# Mutating a minibinder against FMN reductase NtaB

The target is FMN reductase (NADH) NtaB from Actinomycetes.

Target sequence: MSNNSVPGDSQAAPATKVEGPAPTVDPDDMRRTLAGFATGLAVVAAENEGAVVGMPVNSLVSVSLDPPLVSLSFAHTSSTWPLLKRAQRWGISVLSEDAVSVSRDLRRPTTERFSGLDVDVVDGAVFLRGALAKIGVTLQSEIQAGDHTLVLLNVISVERDESSTPLVFYNSKIRTLAA

Starting binder: SVEVIFKNVPVRRGLAMDILLYFLENKEYMEPGRYIFELKNGDKIIVILTPDGEVIFYIKRKKSSHQ

Structure prediction before any mutation:
Amino acid sequence: MSNNSVPGDSQAAPATKVEGPAPTVDPDDMRRTLAGFATGLAVVAAENEGAVVGMPVNSLVSVSLDPPLVSLSFAHTSSTWPLLKRAQRWGISVLSEDAVSVSRDLRRPTTERFSGLDVDVVDGAVFLRGALAKIGVTLQSEIQAGDHTLVLLNVISVERDESSTPLVFYNSKIRTLAA
Amino acid sequence: SVEVIFKNVPVRRGLAMDILLYFLENKEYMEPGRYIFELKNGDKIIVILTPDGEVIFYIKRKKSSHQ
Repeated sequence: MSNNSVPGDSQAAPATKVEGPAPTVDPDDMRRTLAGFATGLAVVAAENEGAVVGMPVNSLVSVSLDPPLVSLSFAHTSSTWPLLKRAQRWGISVLSEDAVSVSRDLRRPTTERFSGLDVDVVDGAVFLRGALAKIGVTLQSEIQAGDHTLVLLNVISVERDESSTPLVFYNSKIRTLAA
Repeated sequence: SVEVIFKNVPVRRGLAMDILLYFLENKEYMEPGRYIFELKNGDKIIVILTPDGEVIFYIKRKKSSHQ
């Protein structure tokens, strides 16, 4: 049912007009500058209609400990965000250098049973095995932020492997701490 | 955009992670599109590389028939 009521009607101050050209920042300059801010690298993933969907992210931020909140940012052009939004629970896996080193076992065949998928599914949240940290979340709220949606997420579970070292995203490349 | 299918991919530990990291490291040199890895056990790993450089993955498991 639509409501046509206006809550208040005399709260706005007149806008101040700025003379001259508005300041702008070249998007390429902004990208180059922000590429110097090193981040971790994570994967957000969930089960959607019997399949796993996910994407890497470098926008994970701790927001609050009480209540426990983290945030992610998704471009409005993201084709993954609509699919994640339909899931009730998401897994966030912080990537470690050890995940890359698994490829070094190519010379040693194993008789271990493989699932073919190196993930764990917990009530729809999907985690990558070998992650340095695993954070289970639910959607709390969405905030429109220019060409992105900032998503606040309730943290419902955490796990950390303190013996692992992280992958680092710097200058648009994946790095390690030992480099 | 492209669609590339790799058939008869050997199942091994860490395969999904290795594929994801390969795309993250090499996406600048790859055509945007859909890259399908058909595993020998019937599972599929699907990576979508968008023109904007987004890497999306799907994992589809073979449905078991129990009779």

All structures and binding effects described here are computed, not measured.

## Round 1: R13→F + F57→V

Binder loop residue R13 brushes target V102, F114 and D118. F57, on the binder's fourth strand, rests against target V43, G54 and M55 and shares a backbone hydrogen bond with G54.

The pair is predicted to diminish binding sharply and is dropped. No reliable complex emerges, and neither mutation can be blamed separately, though valine offers much less hydrophobic surface than phenylalanine.

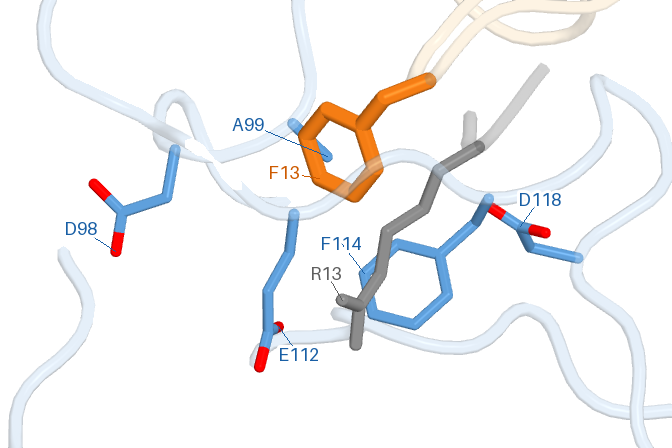
R13→F near target F114 and D118, with the old side chain gray, the new one orange and target residues blue. The close-ups each come from a single predicted structure, whose polar contacts are dashed; the text counts only contacts that most of the models share.

## Round 2: L20→F

L20, in the binder's helix, lightly touches target V43, P56 and L128. Phenylalanine diminishes predicted binding, so leucine stays. The binder's placement becomes uncertain; a rigid ring may fit poorly among these hydrophobic neighbors.

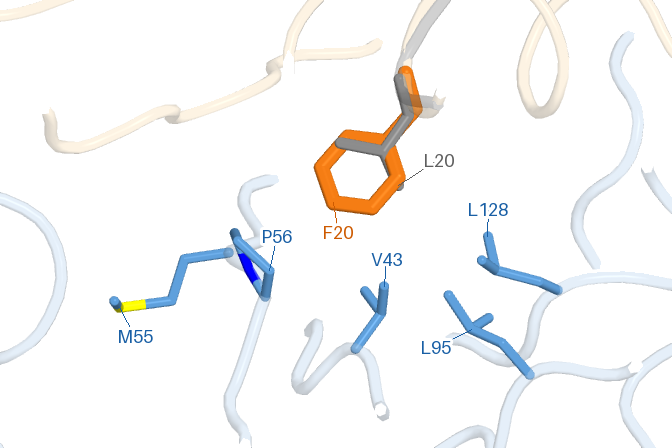
L20→F near target V43, P56 and L128.

## Round 3: I59→N

Fourth-strand residue I59 pairs its backbone with target V52 and leans on V52 and L117. Asparagine is expected to diminish binding and is set aside. Its contacts cannot be assigned with confidence, but a polar amide probably suits this oily patch poorly.

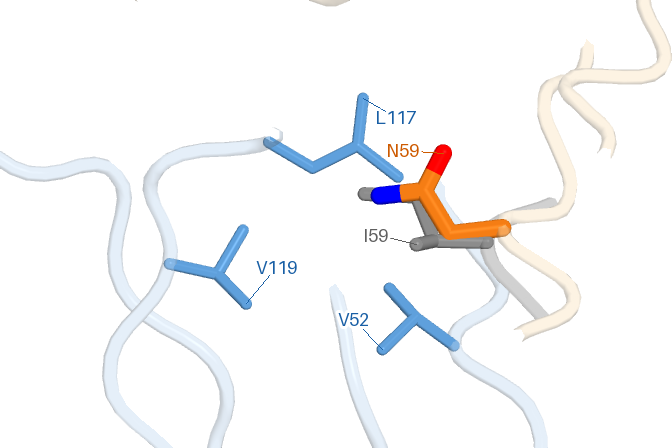
I59→N beside target V52, L117 and V119.

## Round 4: F57→Y

This mutation adds a hydroxyl to the binder ring that covers target V43, G54 and M55. Computed binding diminishes, and phenylalanine remains. There is no dependable structure to inspect, though burying a hydroxyl without a partner could be costly.

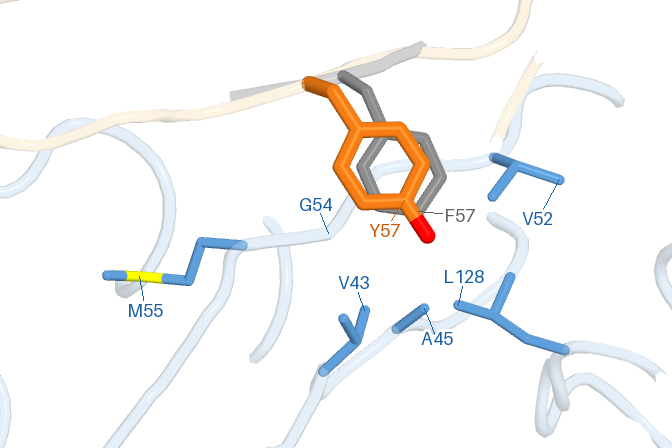
F57→Y among target V43, A45, G54 and M55.

## Round 5: R12→E + R13→Y

Both binder loop arginines graze target F114, and R13 also lies near target V102 and D118. Replacing them is predicted to diminish binding, leaving the starting sequence as the working design. No trustworthy arrangement is found. Losing positive charge near the target's acidic D118 might matter, but the sparse contacts cannot settle it.

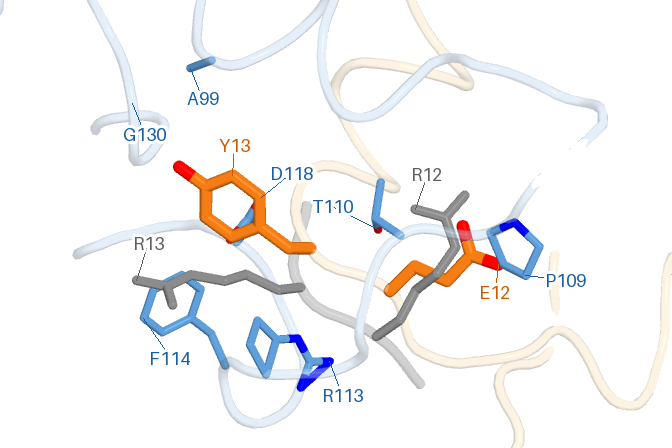
R12→E + R13→Y near target R113, F114 and D118.

## Round 6: I56→E

I56, on the binder's fourth strand, makes only glancing contact with target V53, G54, S79 and T80.

Glutamate is predicted to boost binding and joins the working design. It nestles against target S78, S79 and T80, hydrogen bonding to the side chains of S78 and T80 and the backbone of S79 and T80. This cluster of hydroxyls and backbone amides likely suits a carboxylate, which accepts hydrogen bonds that isoleucine's side chain cannot.

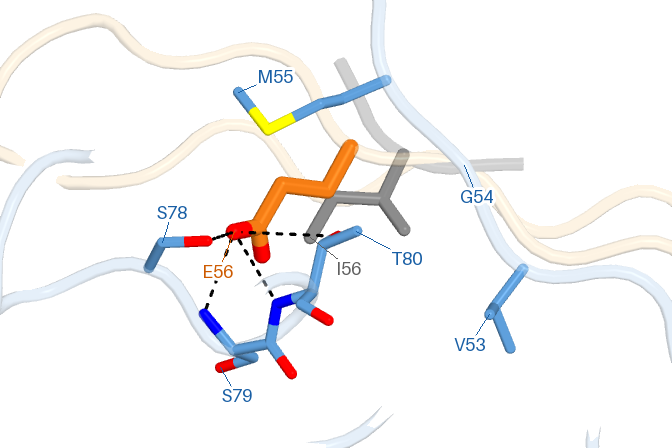
I56→E beside target S78, S79 and T80.

## Round 7: R61→D

R61 sits in the loop after the binder's fourth strand and has no lasting target contact in the working design.

Aspartate gives a large boost in predicted binding and is carried forward. It lies against target F114. That contact alone hardly explains the size of the effect; the charge reversal may also turn repulsion from nearby target R113 into attraction.

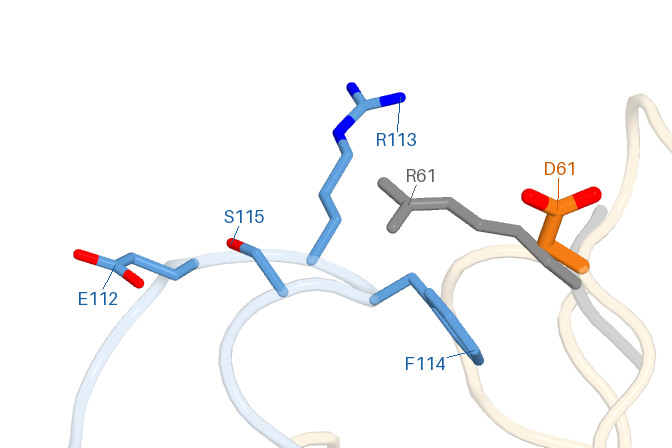
R61→D near target R113 and F114.

## Round 8: F57→L

Leucine keeps binder position 57 hydrophobic but removes the ring spanning target V43, G54 and M55.

Modelled binding diminishes greatly, and the mutation is discarded. L57 retains the contact and backbone bond with target G54 but misses V43 and M55. Next door, binder E56 loses its hydrogen bonds to target S78 and T80, suggesting that the ring also helps seat its neighbor.

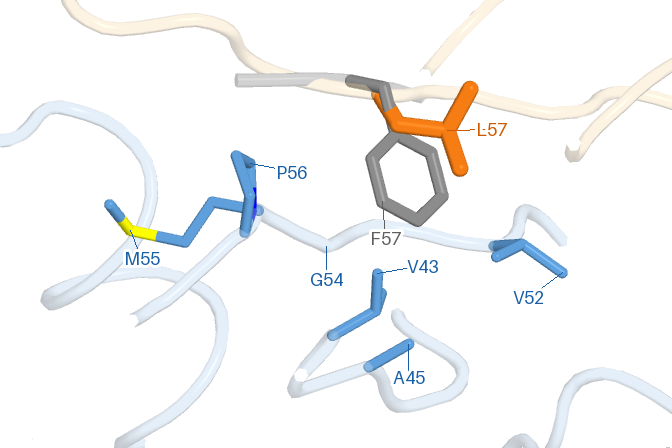
F57→L among target V43, G54 and M55.

## Round 9: D18→H

D18, in the binder's helix, touches and hydrogen bonds to target S103. Histidine is predicted to diminish binding strongly, so aspartate is kept.

H18 instead meets target V100 and bonds to its backbone. Binder N41 gains a hydrogen bond to target S115, while binder L21 loses contact with target L167. The new bonds apparently do not compensate for the helix's lost interactions.

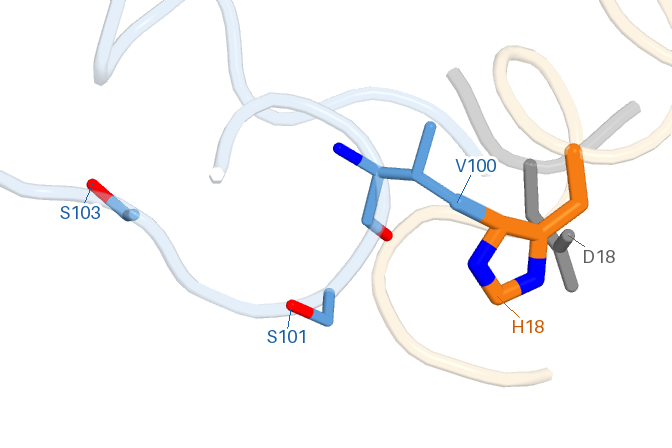
D18→H near target V100, S101 and S103.

## Round 10: D61→Y

Binder D61, resting on target F114, is exchanged for a large, neutral aromatic. Expected binding diminishes steeply, and D61 stays. Tyrosine turns to target V52 and L117, and binder I59 also loses contact with target F114. Hydrophobic contact seems a poor substitute for a small, negatively charged group here.

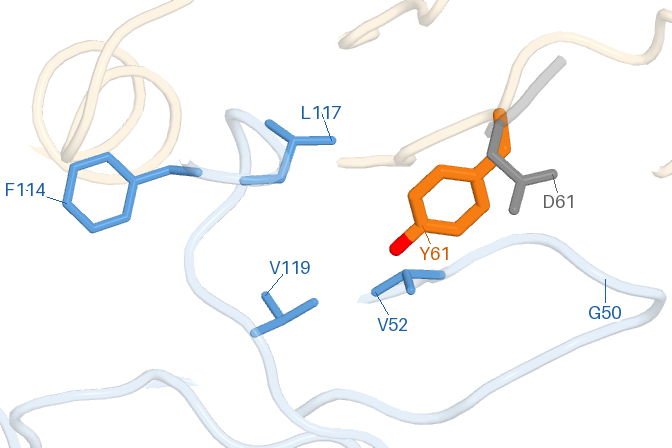
D61→Y near target V52, F114 and L117.

## Round 11: V11→A + E28→L

In the working design, loop residue V11 contacts target R113, and helix residue E28 forms a salt bridge with target K173.

Together the mutations are predicted to diminish binding, and neither is kept. A11 only skims target S115, and L28 finds no stable partner. Binder G14 loses its backbone hydrogen bond to target D118, although binder F57 gains contact with target V53. The lost polar links are plausible causes, but the two mutations' shares are unknown.

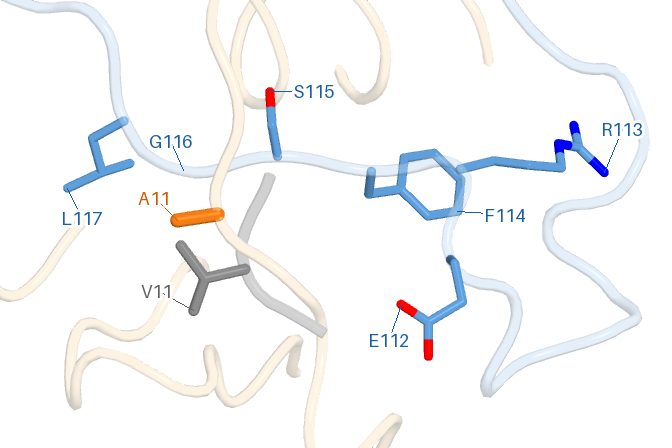
V11→A near target R113, S115 and G116.

## Round 12: F57→E

Here a carboxylate replaces the binder ring lying on target V43, G54 and M55. The calculation shows greatly diminished binding, and the working design stands. No credible bound arrangement results, possibly because stripping water from a charge is expensive on such a nonpolar surface.

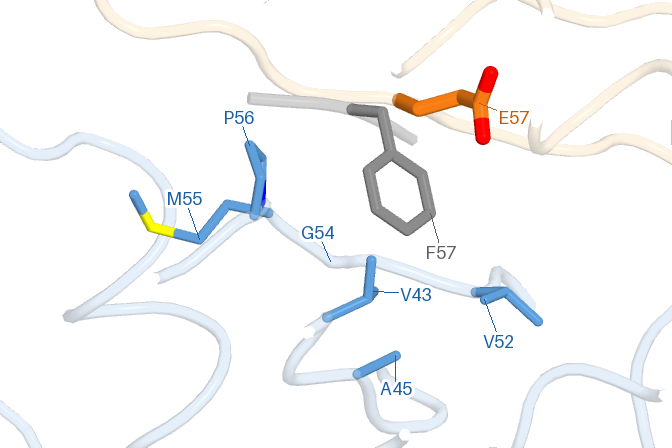
F57→E among target V43, A45, G54 and M55.

## Round 13: M17→V + Y58→I

Binder helix residue M17 lies against target L95, A99 and L128, while fourth-strand Y58 contacts target V53 and L83.

The combination is predicted to boost binding, and both mutations enter the working design. V17 just reaches target L128, and I58 keeps target V53. Binder E25 gains a hydrogen bond to the backbone of target I174.

Reduced packing does not itself explain the gain. Isoleucine's preference for strands may help, or smaller side chains may let the binder settle differently, but neither mutation can be credited alone.

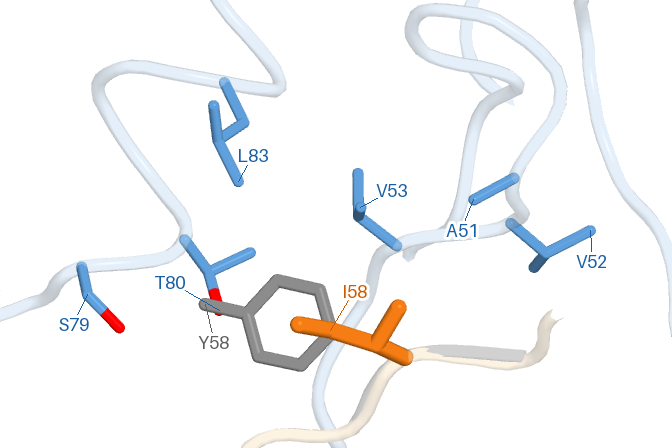
Y58→I near target V53 and L83.

## Round 14: I48→Q

I48, on the binder's third strand, has marginal contact with target S79. Glutamine leaves predicted binding about the same and is not adopted. It makes no persistent contact, suggesting that this position contributes little to the interface.

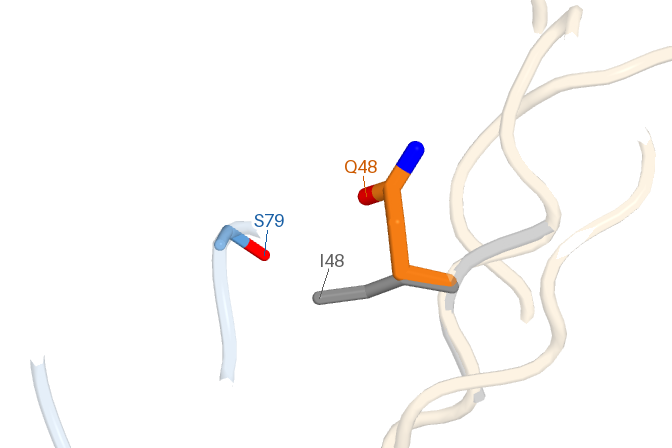
I48→Q near target S79.

## Round 15: D61→Y

In the current working design, D61 touches target F114 and also forms a salt bridge with target R113. Tyrosine is predicted to diminish binding in this background too, so aspartate remains.

Y61 rests on target V52 and the binder shifts. Its I59 trades target F114 for L117, its L15 leaves target L117, and its R13 picks up target F114. Tyrosine cannot make the salt bridge, which supports a role for negative charge here.

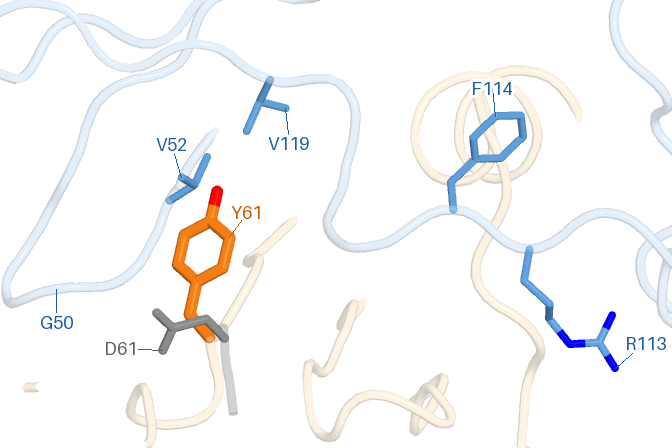
D61→Y near target V52, R113 and F114.

## Round 16: V17→Y + E25→Y

On the binder's helix, V17 grazes target L128, while E25 contacts target I174 and hydrogen bonds to its backbone. With two tyrosines, computed binding is essentially unchanged, and the working design stays as it is.

Y17 spreads over target L95, D98, A99, V102 and L128 and hydrogen bonds to S96. Y25 keeps the I174 contact but loses the bond. Other gains include a salt bridge from binder E28 to target K173, while losses include binder L21's contacts with target L167 and I174. These changes may cancel: a busier interface need not be a better one.

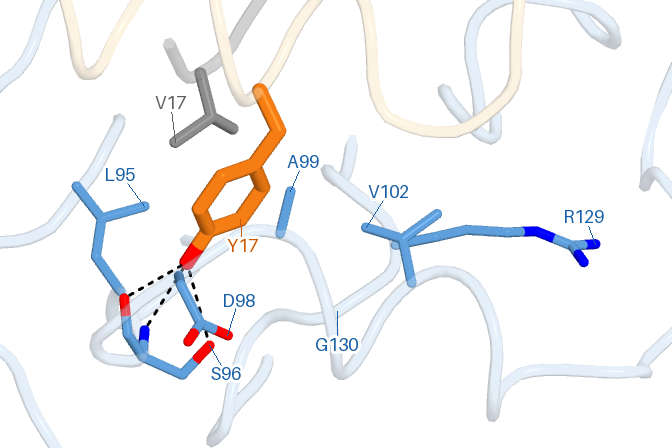
V17→Y near target L95, S96, D98, A99 and V102.

## Round 17: I48→V + K60→Q

Binder strand residues I48 and K60 lie at the fringe, the first by target S79 and the second by target A51 and F114. Predicted binding holds roughly steady, and neither mutation is retained. V48 has no consistent partner and Q60 keeps the same faint contacts, as might be expected of peripheral sites. Binder E56 loses a hydrogen bond to target S79 without evident net cost.

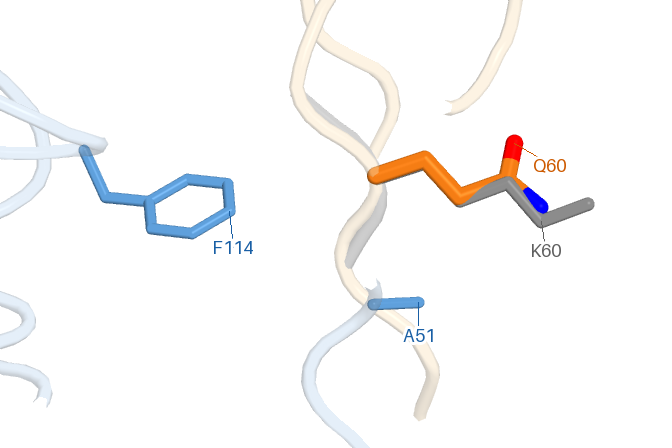
K60→Q near target A51 and F114.

## Round 18: F57→T

Small, polar threonine, common in strands, replaces the binder ring on target V43, G54 and M55. It is predicted to diminish binding and is left out. Like leucine, it preserves the contact and backbone bond with target G54 while losing V43 and M55, so strand pairing alone appears unable to replace the ring's packing.

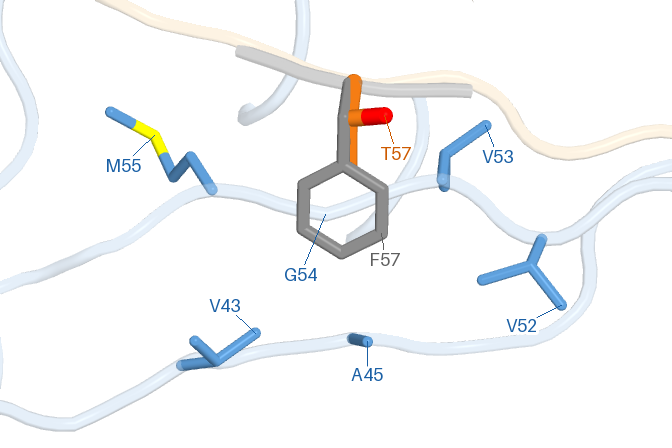
F57→T among target V43, G54 and M55.

## The resulting design: M17→V + I56→E + Y58→I + R61→D

The best variant is the working design from round 13, which is predicted to bind far better than the starting binder and has a confidently modelled interface.

Final binder: SVEVIFKNVPVRRGLAVDILLYFLENKEYMEPGRYIFELKNGDKIIVILTPDGEVEFIIKDKKSSHQ

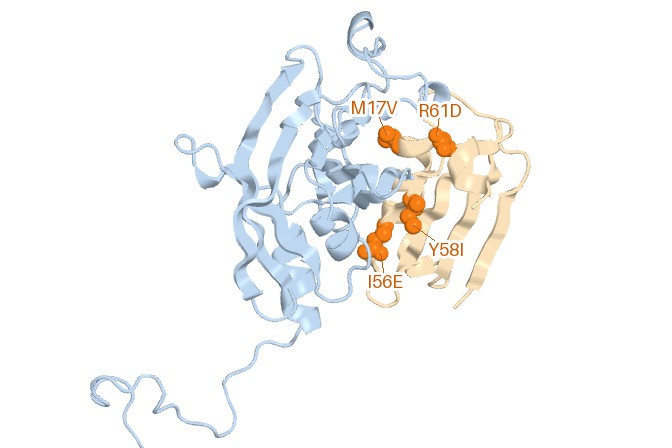
The whole final complex, with the target pale blue, the binder pale orange and side chains that differ from the start as orange spheres.

## What NtaB wants from a binder

The predictions favor a strand whose positions 57 and 59 pair with the backbone of target G54 and V52. Binder position 57 prefers phenylalanine over the smaller, hydroxyl-bearing and charged alternatives tried, and 59 prefers hydrophobic isoleucine to asparagine. Acidic residues flank this core: binder E56 accepts hydrogen bonds from target S78 through T80, and binder D61 meets target R113 and F114.

Along the binder's helix, the models favor aspartate over histidine at 18 and leucine over phenylalanine at 20, with L21, L24 and E25 gathered around target I174. Binder V17 and I58 are supported only as a pair, while positions 48 and 60 appear tolerant.

The predictions argue against arginine or tyrosine at binder position 61, against R12→E + R13→Y, and against V11→A + E28→L. None of the variants that introduce a new aromatic side chain boosts predicted binding; matching each patch's polarity and charge appears to matter more than adding bulk.